Interviewer: The target is apoptosis-associated speck-like protein containing a CARD, from Clupeoidei, possibly just one domain of it.

Target sequence: MAVNSLDLLFRTLDDLESEDLKRFRTYLFDSEGNMEGFEPIPKGKLEDSDATDVASKMKEAYGGEGSVKMTLTILRKMNLNNLADKLERDAAESGKREGETVTHSTHAHV

Starting nanobody, numbered sequentially along the chain: DVQLQASGGGSVQAGGSLRLSCVASQNILDQAILGWYRQVPGSQRERVALISPVTLRYAGSVEGRFTISRDNAKNSIYLQMNNLKPEDSAVYYCRAVLDRGYWGQGTQVTVSS

Predicted structure:
Amino acid sequence: MAVNSLDLLFRTLDDLESEDLKRFRTYLFDSEGNMEGFEPIPKGKLEDSDATDVASKMKEAYGGEGSVKMTLTILRKMNLNNLADKLERDAAESGKREGETVTHSTHAHV
Amino acid sequence: DVQLQASGGGSVQAGGSLRLSCVASQNILDQAILGWYRQVPGSQRERVALISPVTLRYAGSVEGRFTISRDNAKNSIYLQMNNLKPEDSAVYYCRAVLDRGYWGQGTQVTVSS
């Protein structure tokens, strides 16, 4: 199974420290930070959201591809370029072939 | 419209073991982020463990004692809890995140000293 956008988003967001996740959520509801026509997610939906919740809400609001693009944009604005580079690499591998799985210890059967 | 049913809770003495199970109503385990959470009264839900096709993570307080797993053929997620401590007492919830987050019903775990 290929790594889907939800898993990519979650891994990236879960690596954020709590202060950075708070700041990330602020970018999601602050319309000034969204210059590519992406609608902000209402603050009430993001309040006290953990990385899993944020990833799910982004996928719902922006779709798989849009969510990855928005996450990259926000990480770059936050100067978290190492995380953005990692997400960019992981997304390129996932898009190489739909249905491909890169698993190690859980399920290697495709 | 995904439904999750958790079971396997109960009472056990400190040092004991329990295995929690959670059955999903649809075949979604190879696409979802799956997890177990717990909550004591007056506190927020705390993440215990997560598993996905490429991610496996545990809370520091349970690492080495708890094991999350899944069985895609049975649409089931498990939490094996070993060397239980009184502070592990809580209501445990399973969760699946796909197009949105789905929660199971709670199952009570009580660990007596």
């Amino acid at each position: 199974m290929a790594v889907n956008s939800l898993d990519l988003l979650f891994r990236t967001l879960d690596d954020l420290e709590s202060e950075d996740l708070k700041r990330f959520r602020t970018y999601l509801f602050d319309s000034e930070g969204n210059m590519e026509g992406f609608e902000p997610i209402p603050k009430g939906k993001l309040e006290d959201s953990d990385a899993t919740d944020v990833a799910s809400k982004m996928k719902e609001a922006y779709g798989g591809e849009g969510s990855v693009k928005m996450t990259l944009t926000i990480l770059r604005k936050m100067n978290l370029n190492n995380l953005a580079d990692k997400l960019e690499r992981d997304a390129a591998e996932s898009g190489k072939r739909e249905g491909e799985t890169v698993t190690h210890s859980t399920h290697a059967h495709v | 419209d995904v439904q999750l049913q958790a079971s396997g809770g109960g009472s056990v003495q400190a040092g004991g073991s329990l295995r929690l199970s959670c059955v999903a109503s649809q075949n979604i385990l190879d696409q979802a982020i799956l997890g177990w959470y717990r909550q004591v009264p007056g506190s927020q839900r705390e993440r215990v463990a997560l598993i996905s096709p490429v991610t496996l993570r545990y809370a520091g307080s349970v690492e080495g004692r708890f094991t999350i797993s899944r069985d895609n053929a049975k649409n089931s997620i498990y939490l094996q809890m070993n060397n239980l401590k009184p502070e592990d007492s809580a209501v445990y919830y399973c969760r699946a995140v796909l197009d949105r987050g789905y929660w199971g019903q709670g199952t009570q775990v009580t660990v007596s000293s």

All structures and outcomes here come from computed predictions rather than measurements.

Is predicted binding preserved with Arg57Gly in the nanobody?

Designer: No, it's reduced. Arg57, in CDR2, forms salt bridges with the target's Asp14 and Asp15. Glycine has no charge to offer these acids, which probably explains why the variant finds no reliable pose.

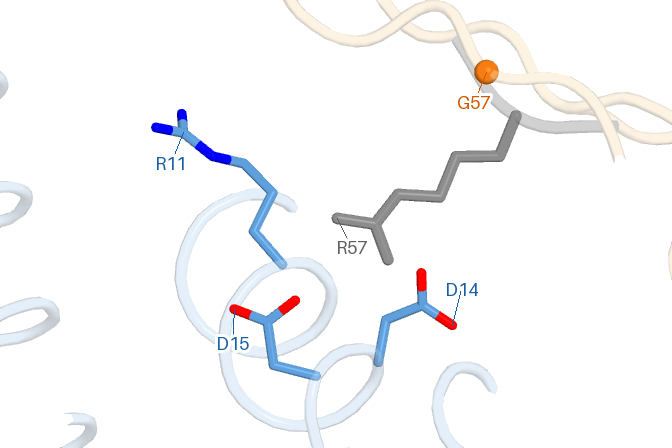
Arg57Gly near target Arg11, Asp14 and Asp15, with the old side chain gray, the new one orange and target residues blue. Throughout, dashed lines are the polar contacts of just the one model drawn; the discussion ignores those that don't recur across predictions.

Interviewer: Is modelled binding worse or better with Arg95His?

Designer: Worse. Arg95, in CDR3, pairs with the target's Asp53. Histidine is shorter and mostly neutral, so it likely cannot keep that salt bridge, and the placement becomes uncertain.

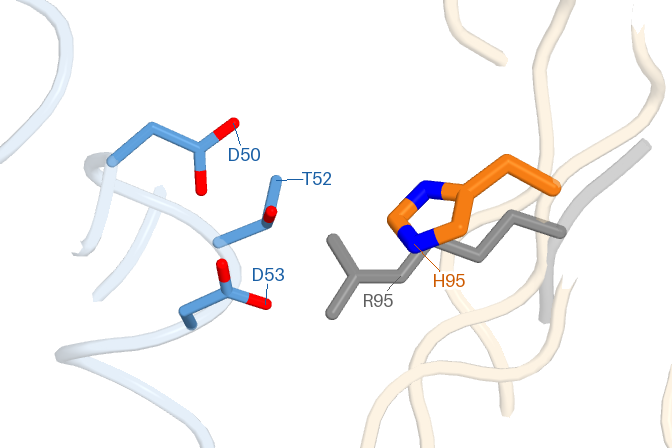
Arg95His beside target Asp50, Thr52 and Asp53.

Interviewer: Evaluate Asp30Ser/Ser52Gly/Pro53Ser: a better, worse or equivalent predicted binder?

Designer: About equivalent. Position 30, in CDR1, makes no lasting contact either way. In CDR2, Gly52 gives up serine's hydrogen bond to target Asp7, but Ser53 and the Val54 backbone now bond to that aspartate, perhaps compensating. Arg95 gains a salt bridge to target Asp50, while Val97 leaves target Leu6. The starting sequence remains the working design.

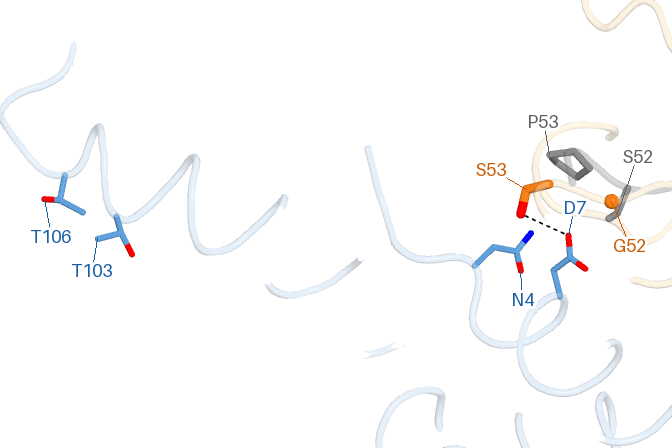
Pro53Ser and Ser52Gly near target Asn4 and Asp7.

Interviewer: Would Asp30Asn/Leu50Phe/Ser52Asn leave predicted binding unaffected?

Designer: No, it would drop. In CDR2, Leu50 rests against target Phe10 and Ser52 bonds to target Asp7. Larger side chains may crowd those spots, but with no dependable pose and simultaneous mutations, the cause stays open.

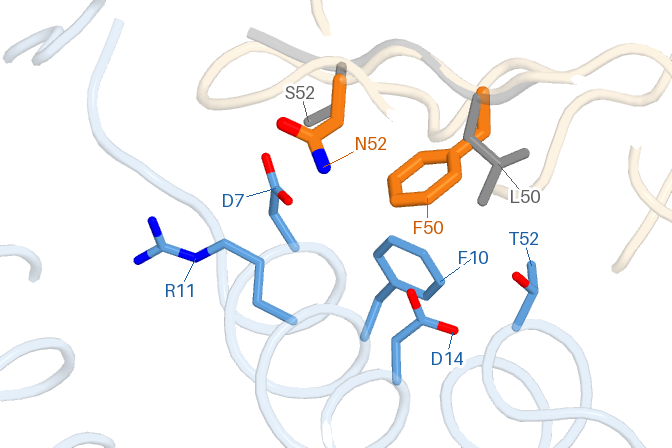
Ser52Asn and Leu50Phe laid onto the earlier design's pose, near target Asp7 and Phe10.

Interviewer: Relative to the working design, is Asp30Ser alone expected to bind more tightly or more loosely?

Designer: Neither; predicted affinity is about the same. Neither residue engages the target steadily, so this charge seems dispensable. The working design keeps Asp30.

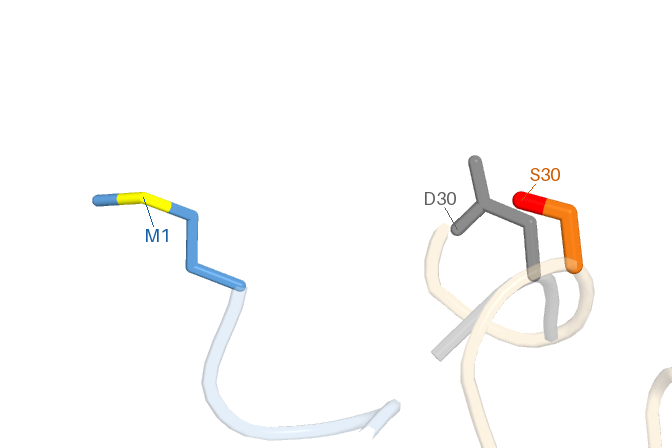
Asp30Ser with target Met1.

Interviewer: Does Pro53Ser/Leu98Phe/Gly101Lys preserve computed binding?

Designer: No, it's reduced. Pro53 only grazes target Asp7, while in CDR3, Leu98 brushes target Leu6 and Gly101 brushes target Ser56. The variant has no settled pose. Ser53 was tolerated earlier, so the bulkier CDR3 residues are suspects, though neither is isolated.

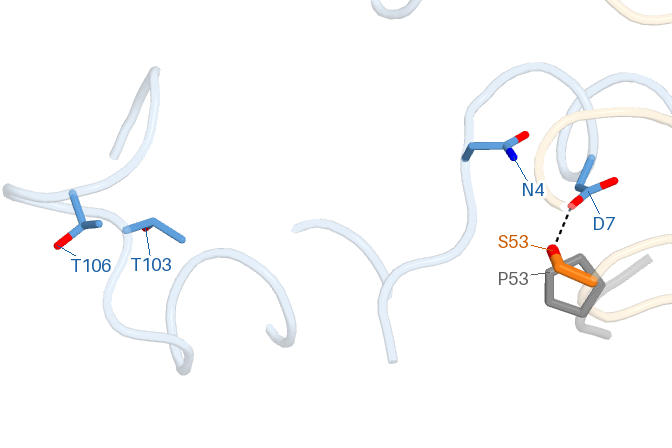
Pro53Ser near target Asn4 and Asp7.

Interviewer: Is predicted binding worse or better with Pro53His/Thr55Asp/Arg57Asn?

Designer: Worse, with no trustworthy pose. Thr55, in CDR2, hydrogen-bonds to target Asp7 and lies against Phe10 and Arg11. Aspartate there could repel Asp7, and Asn57 lacks the charge that pairs with Asp14 and Asp15. Either could matter, as could the larger His53.

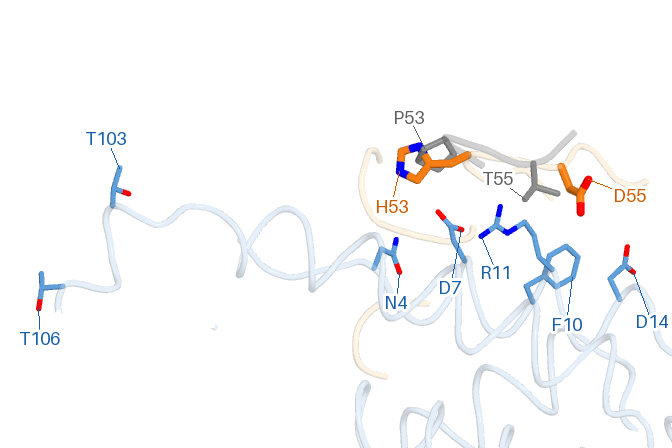
Pro53His and Thr55Asp near target Asp7, Phe10, Arg11 and Asp14.

Interviewer: How does Leu98Ile rate in the predictions: better, worse or equivalent?

Designer: Roughly equivalent. Leucine skims target Leu6, and the similarly hydrophobic isoleucine skims Leu6 and Ser56. The nanobody's Val54 gains a backbone hydrogen bond to target Asp7 but loses touch with Val3. The mutation isn't kept.

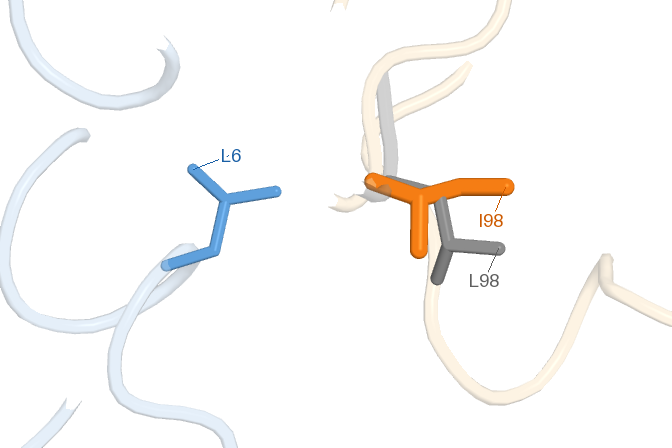
Leu98Ile beside target Leu6.

Interviewer: Is it true that Gln31Leu/Ile51Ser/Val97Ser would leave modelled binding unaffected?

Designer: No, it would fall, and the pose becomes unclear. Gln31, in CDR1, has a backbone hydrogen bond with target Asn4. Val97, in CDR3, nestles against target Leu6, Thr52 and Ser56, a space serine may fill poorly. Ile51 makes no steady target contact but might support CDR2. Their effects can't be separated.

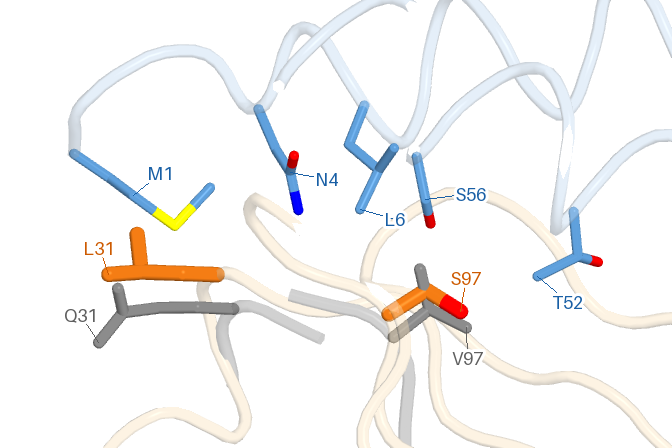
Val97Ser and Gln31Leu near target Asn4, Leu6, Thr52 and Ser56.

Interviewer: Is Gln31Asn/Val54Tyr/Val97Leu a tighter or looser predicted binder?

Designer: Neither; it about matches the working design, which stays. Asn31 loses the bond to target Asn4. Tyr54 keeps valine's contacts with target Val3 and Asp7, but not Arg11. Leu97 meets the same residues as valine, and Arg95 adds a hydrogen bond to target Thr52. Gains and losses may cancel.

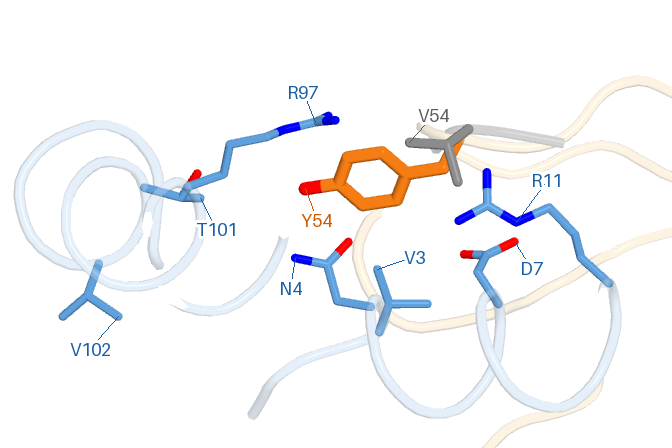
Val54Tyr near target Val3, Asp7 and Arg11.

Interviewer: Is expected binding preserved with Ile51Leu/Ser52Glu/Arg95Ile?

Designer: No, it's reduced, and no convincing pose emerges. Glu52 puts an acid where serine bonded to target Asp7, and Ile95 cannot form a salt bridge with target Asp53. Both are plausible causes, and Leu51's share is unknown.

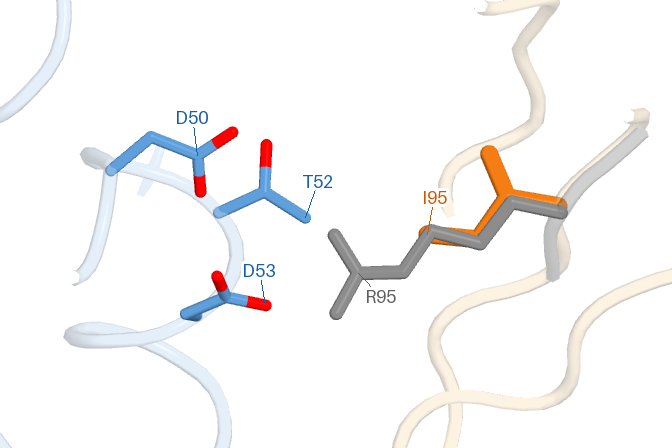
Arg95Ile laid onto the earlier design's pose, beside target Asp50, Thr52 and Asp53.

Interviewer: With Thr55His, is computed binding worse or better?

Designer: Worse. Threonine fits against target Phe10 and Arg11 while offering its hydroxyl to Asp7. The histidine variant can't be placed reliably, suggesting that a ring suits this spot less well than a compact side chain.

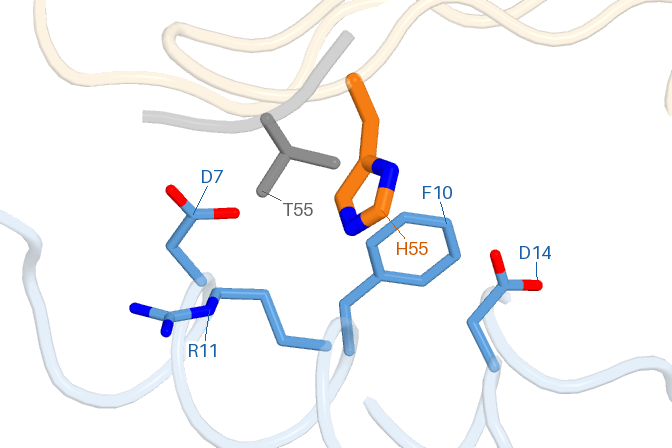
Thr55His among target Asp7, Phe10, Arg11 and Asp14.

Interviewer: Evaluate Ile51Met/Arg57Asn/Val97Leu: better, worse or equivalent in the model?

Designer: A worse predicted binder, with an unresolved pose. Leu97 was tolerated before, whereas every variant lacking Arg57 has fallen back. Losing its salt bridges to target Asp14 and Asp15 is the likeliest reason, though Met51 may contribute.

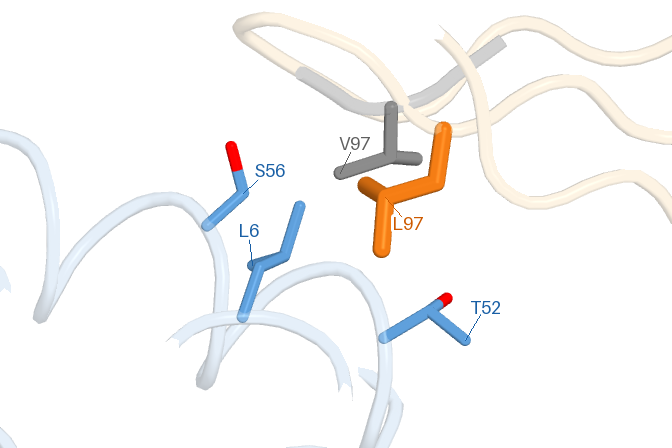
Val97Leu near target Leu6, Thr52 and Ser56.

Interviewer: Would predicted binding be unaffected by Ile33Leu/Pro53Ser/Val54Ile?

Designer: No, it would rise. In CDR1, Ile33 contacts target Leu6 and Phe10; leucine keeps those and also reaches Asp7 and Thr52. Ser53, like proline, just grazes Asp7, and Ile54 lies against Asp7 and Arg11 without valine's Val3 contact. Leucine's wider reach may help, but this step doesn't isolate it. All three mutations enter the working design.

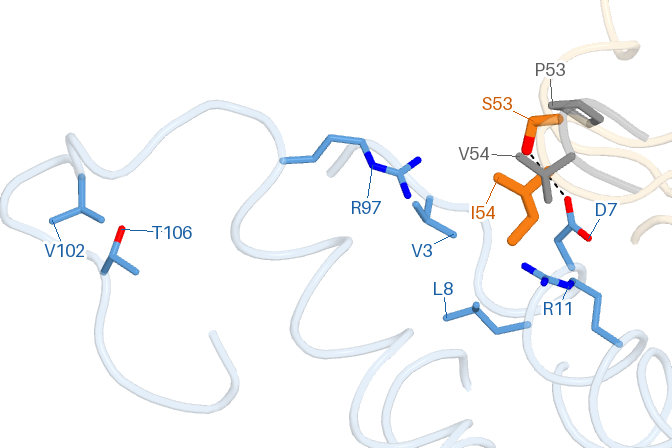
Val54Ile and Pro53Ser near target Val3, Asp7 and Arg11.

Interviewer: Against that working design, is Val97Thr predicted to be tighter or looser?

Designer: Tighter. Valine now sits against target Thr52, and threonine does the same, with a hydroxyl replacing a methyl. Further along CDR3, Arg100 gains a backbone hydrogen bond to target Ser56. The loop may settle more favorably, though the contacts don't show why. Thr97 is carried forward.

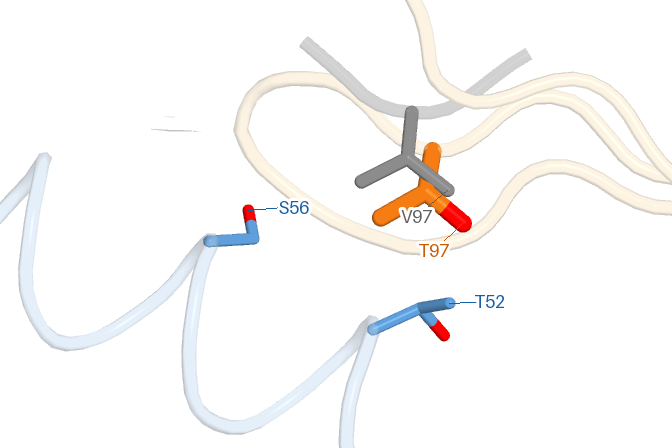
Val97Thr beside target Thr52 and Ser56.

Interviewer: Does modelled binding hold up with Leu33Tyr/Ile54Phe/Thr97Ala?

Designer: No, it's greatly reduced, leaving no credible pose. Tyrosine may be too large for Leu33's place among target Leu6, Asp7, Phe10 and Thr52, and alanine offers Thr52 less surface. Ile54 by now touches target Val3, Asp7 and Arg11; since tyrosine was tolerated there earlier, Phe54 is a less obvious suspect. None is tested alone.

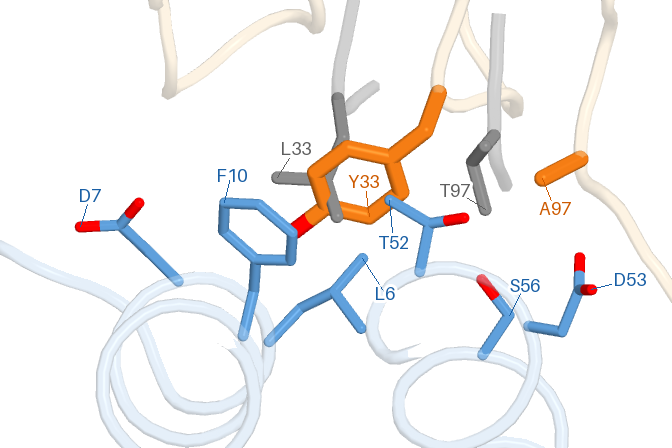
Leu33Tyr and Thr97Ala near target Leu6, Phe10 and Thr52.

Interviewer: Is predicted binding worse or better with Gly101Tyr?

Designer: Far worse. Gly101 now lies at the edge of target Asp53. The tyrosine variant has no well-defined pose, perhaps because a large ring cannot fit between CDR3 and the target's helix.

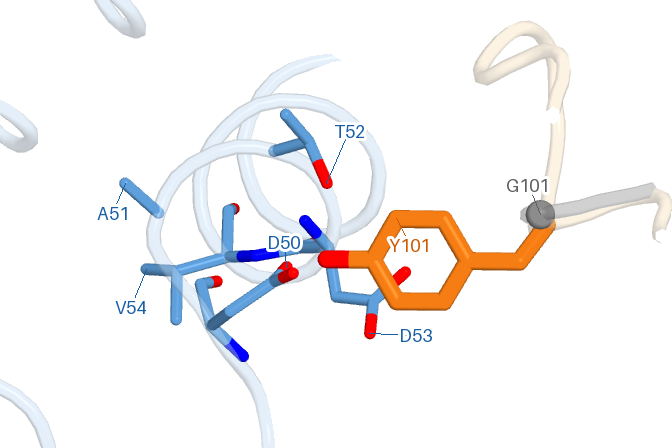
Gly101Tyr laid onto the earlier design's pose, near target Asp50, Thr52 and Asp53.

Interviewer: And Gly101Ser: a better, worse or equivalent predicted binder?

Designer: Far better, and it joins the working design. Where glycine only brushed target Asp53, serine hydrogen-bonds to it. A small donor seems to suit a space that tyrosine, and possibly lysine, overfills. Asp99 gains contact with target Glu60, Arg95 trades its hydrogen bond to target Thr52 for packing, and framework Arg47 loses contact with target Phe10.

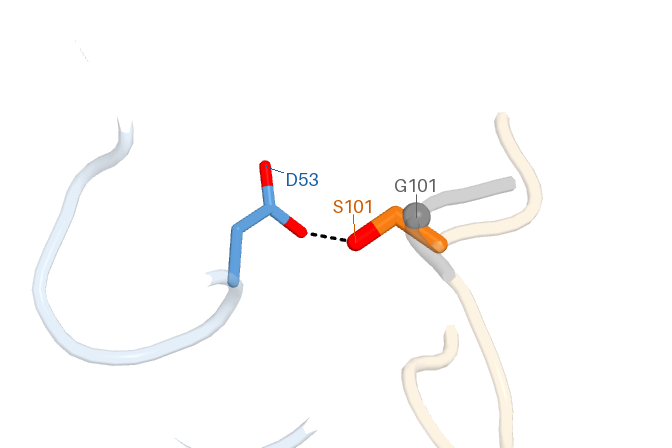
Gly101Ser beside target Asp53.

Interviewer: Which design comes out best overall?

Designer: The one carrying Ile33Leu/Pro53Ser/Val54Ile/Val97Thr/Gly101Ser. It is predicted to bind far better than the start, with a confidently modelled interface.

Its sequence: DVQLQASGGGSVQAGGSLRLSCVASQNILDQALLGWYRQVPGSQRERVALISSITLRYAGSVEGRFTISRDNAKNSIYLQMNNLKPEDSAVYYCRATLDRSYWGQGTQVTVSS

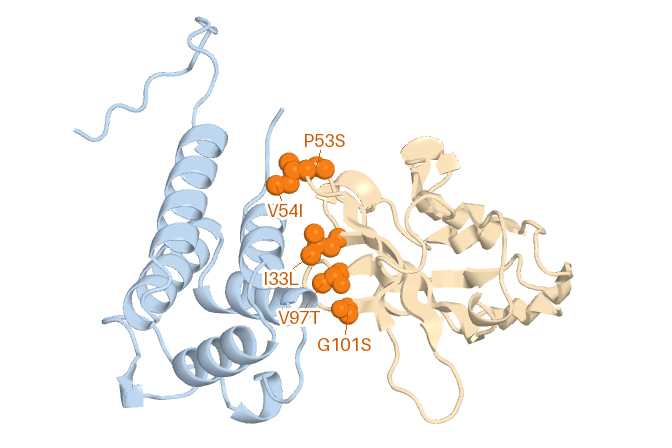
The whole final complex, with the target pale blue, the nanobody pale orange and side chains that differ from the start as orange spheres.

Interviewer: What does this target want from a binder?

Designer: The predictions favor positive charge facing its acidic patches. The nanobody's Arg57 pairs with target Asp14 and Asp15, Arg47 with Asp14, and Arg95 with Asp50 and Asp53. They also favor small hydroxyl side chains next to aspartates: Ser52 and Ser53 at target Asp7, and Ser101 at target Asp53.

Between these, the models favor moderately sized side chains. Leu33, Leu50 and Thr55 cover target Phe10, with Leu33 also reaching Leu6. Ile54 lies along target Val3, Asp7 and Arg11, and Thr97 meets target Thr52. Nanobody residues 98 to 100 hold target Ser56 through backbone hydrogen bonds, while position 30 appears tolerant.

The clearest things to avoid are removing Arg57 or Arg95 and putting bulky rings at 55 or 101. Acids facing target Asp7 and an aromatic at 33 also look unfavorable, though that evidence comes only from combined mutations.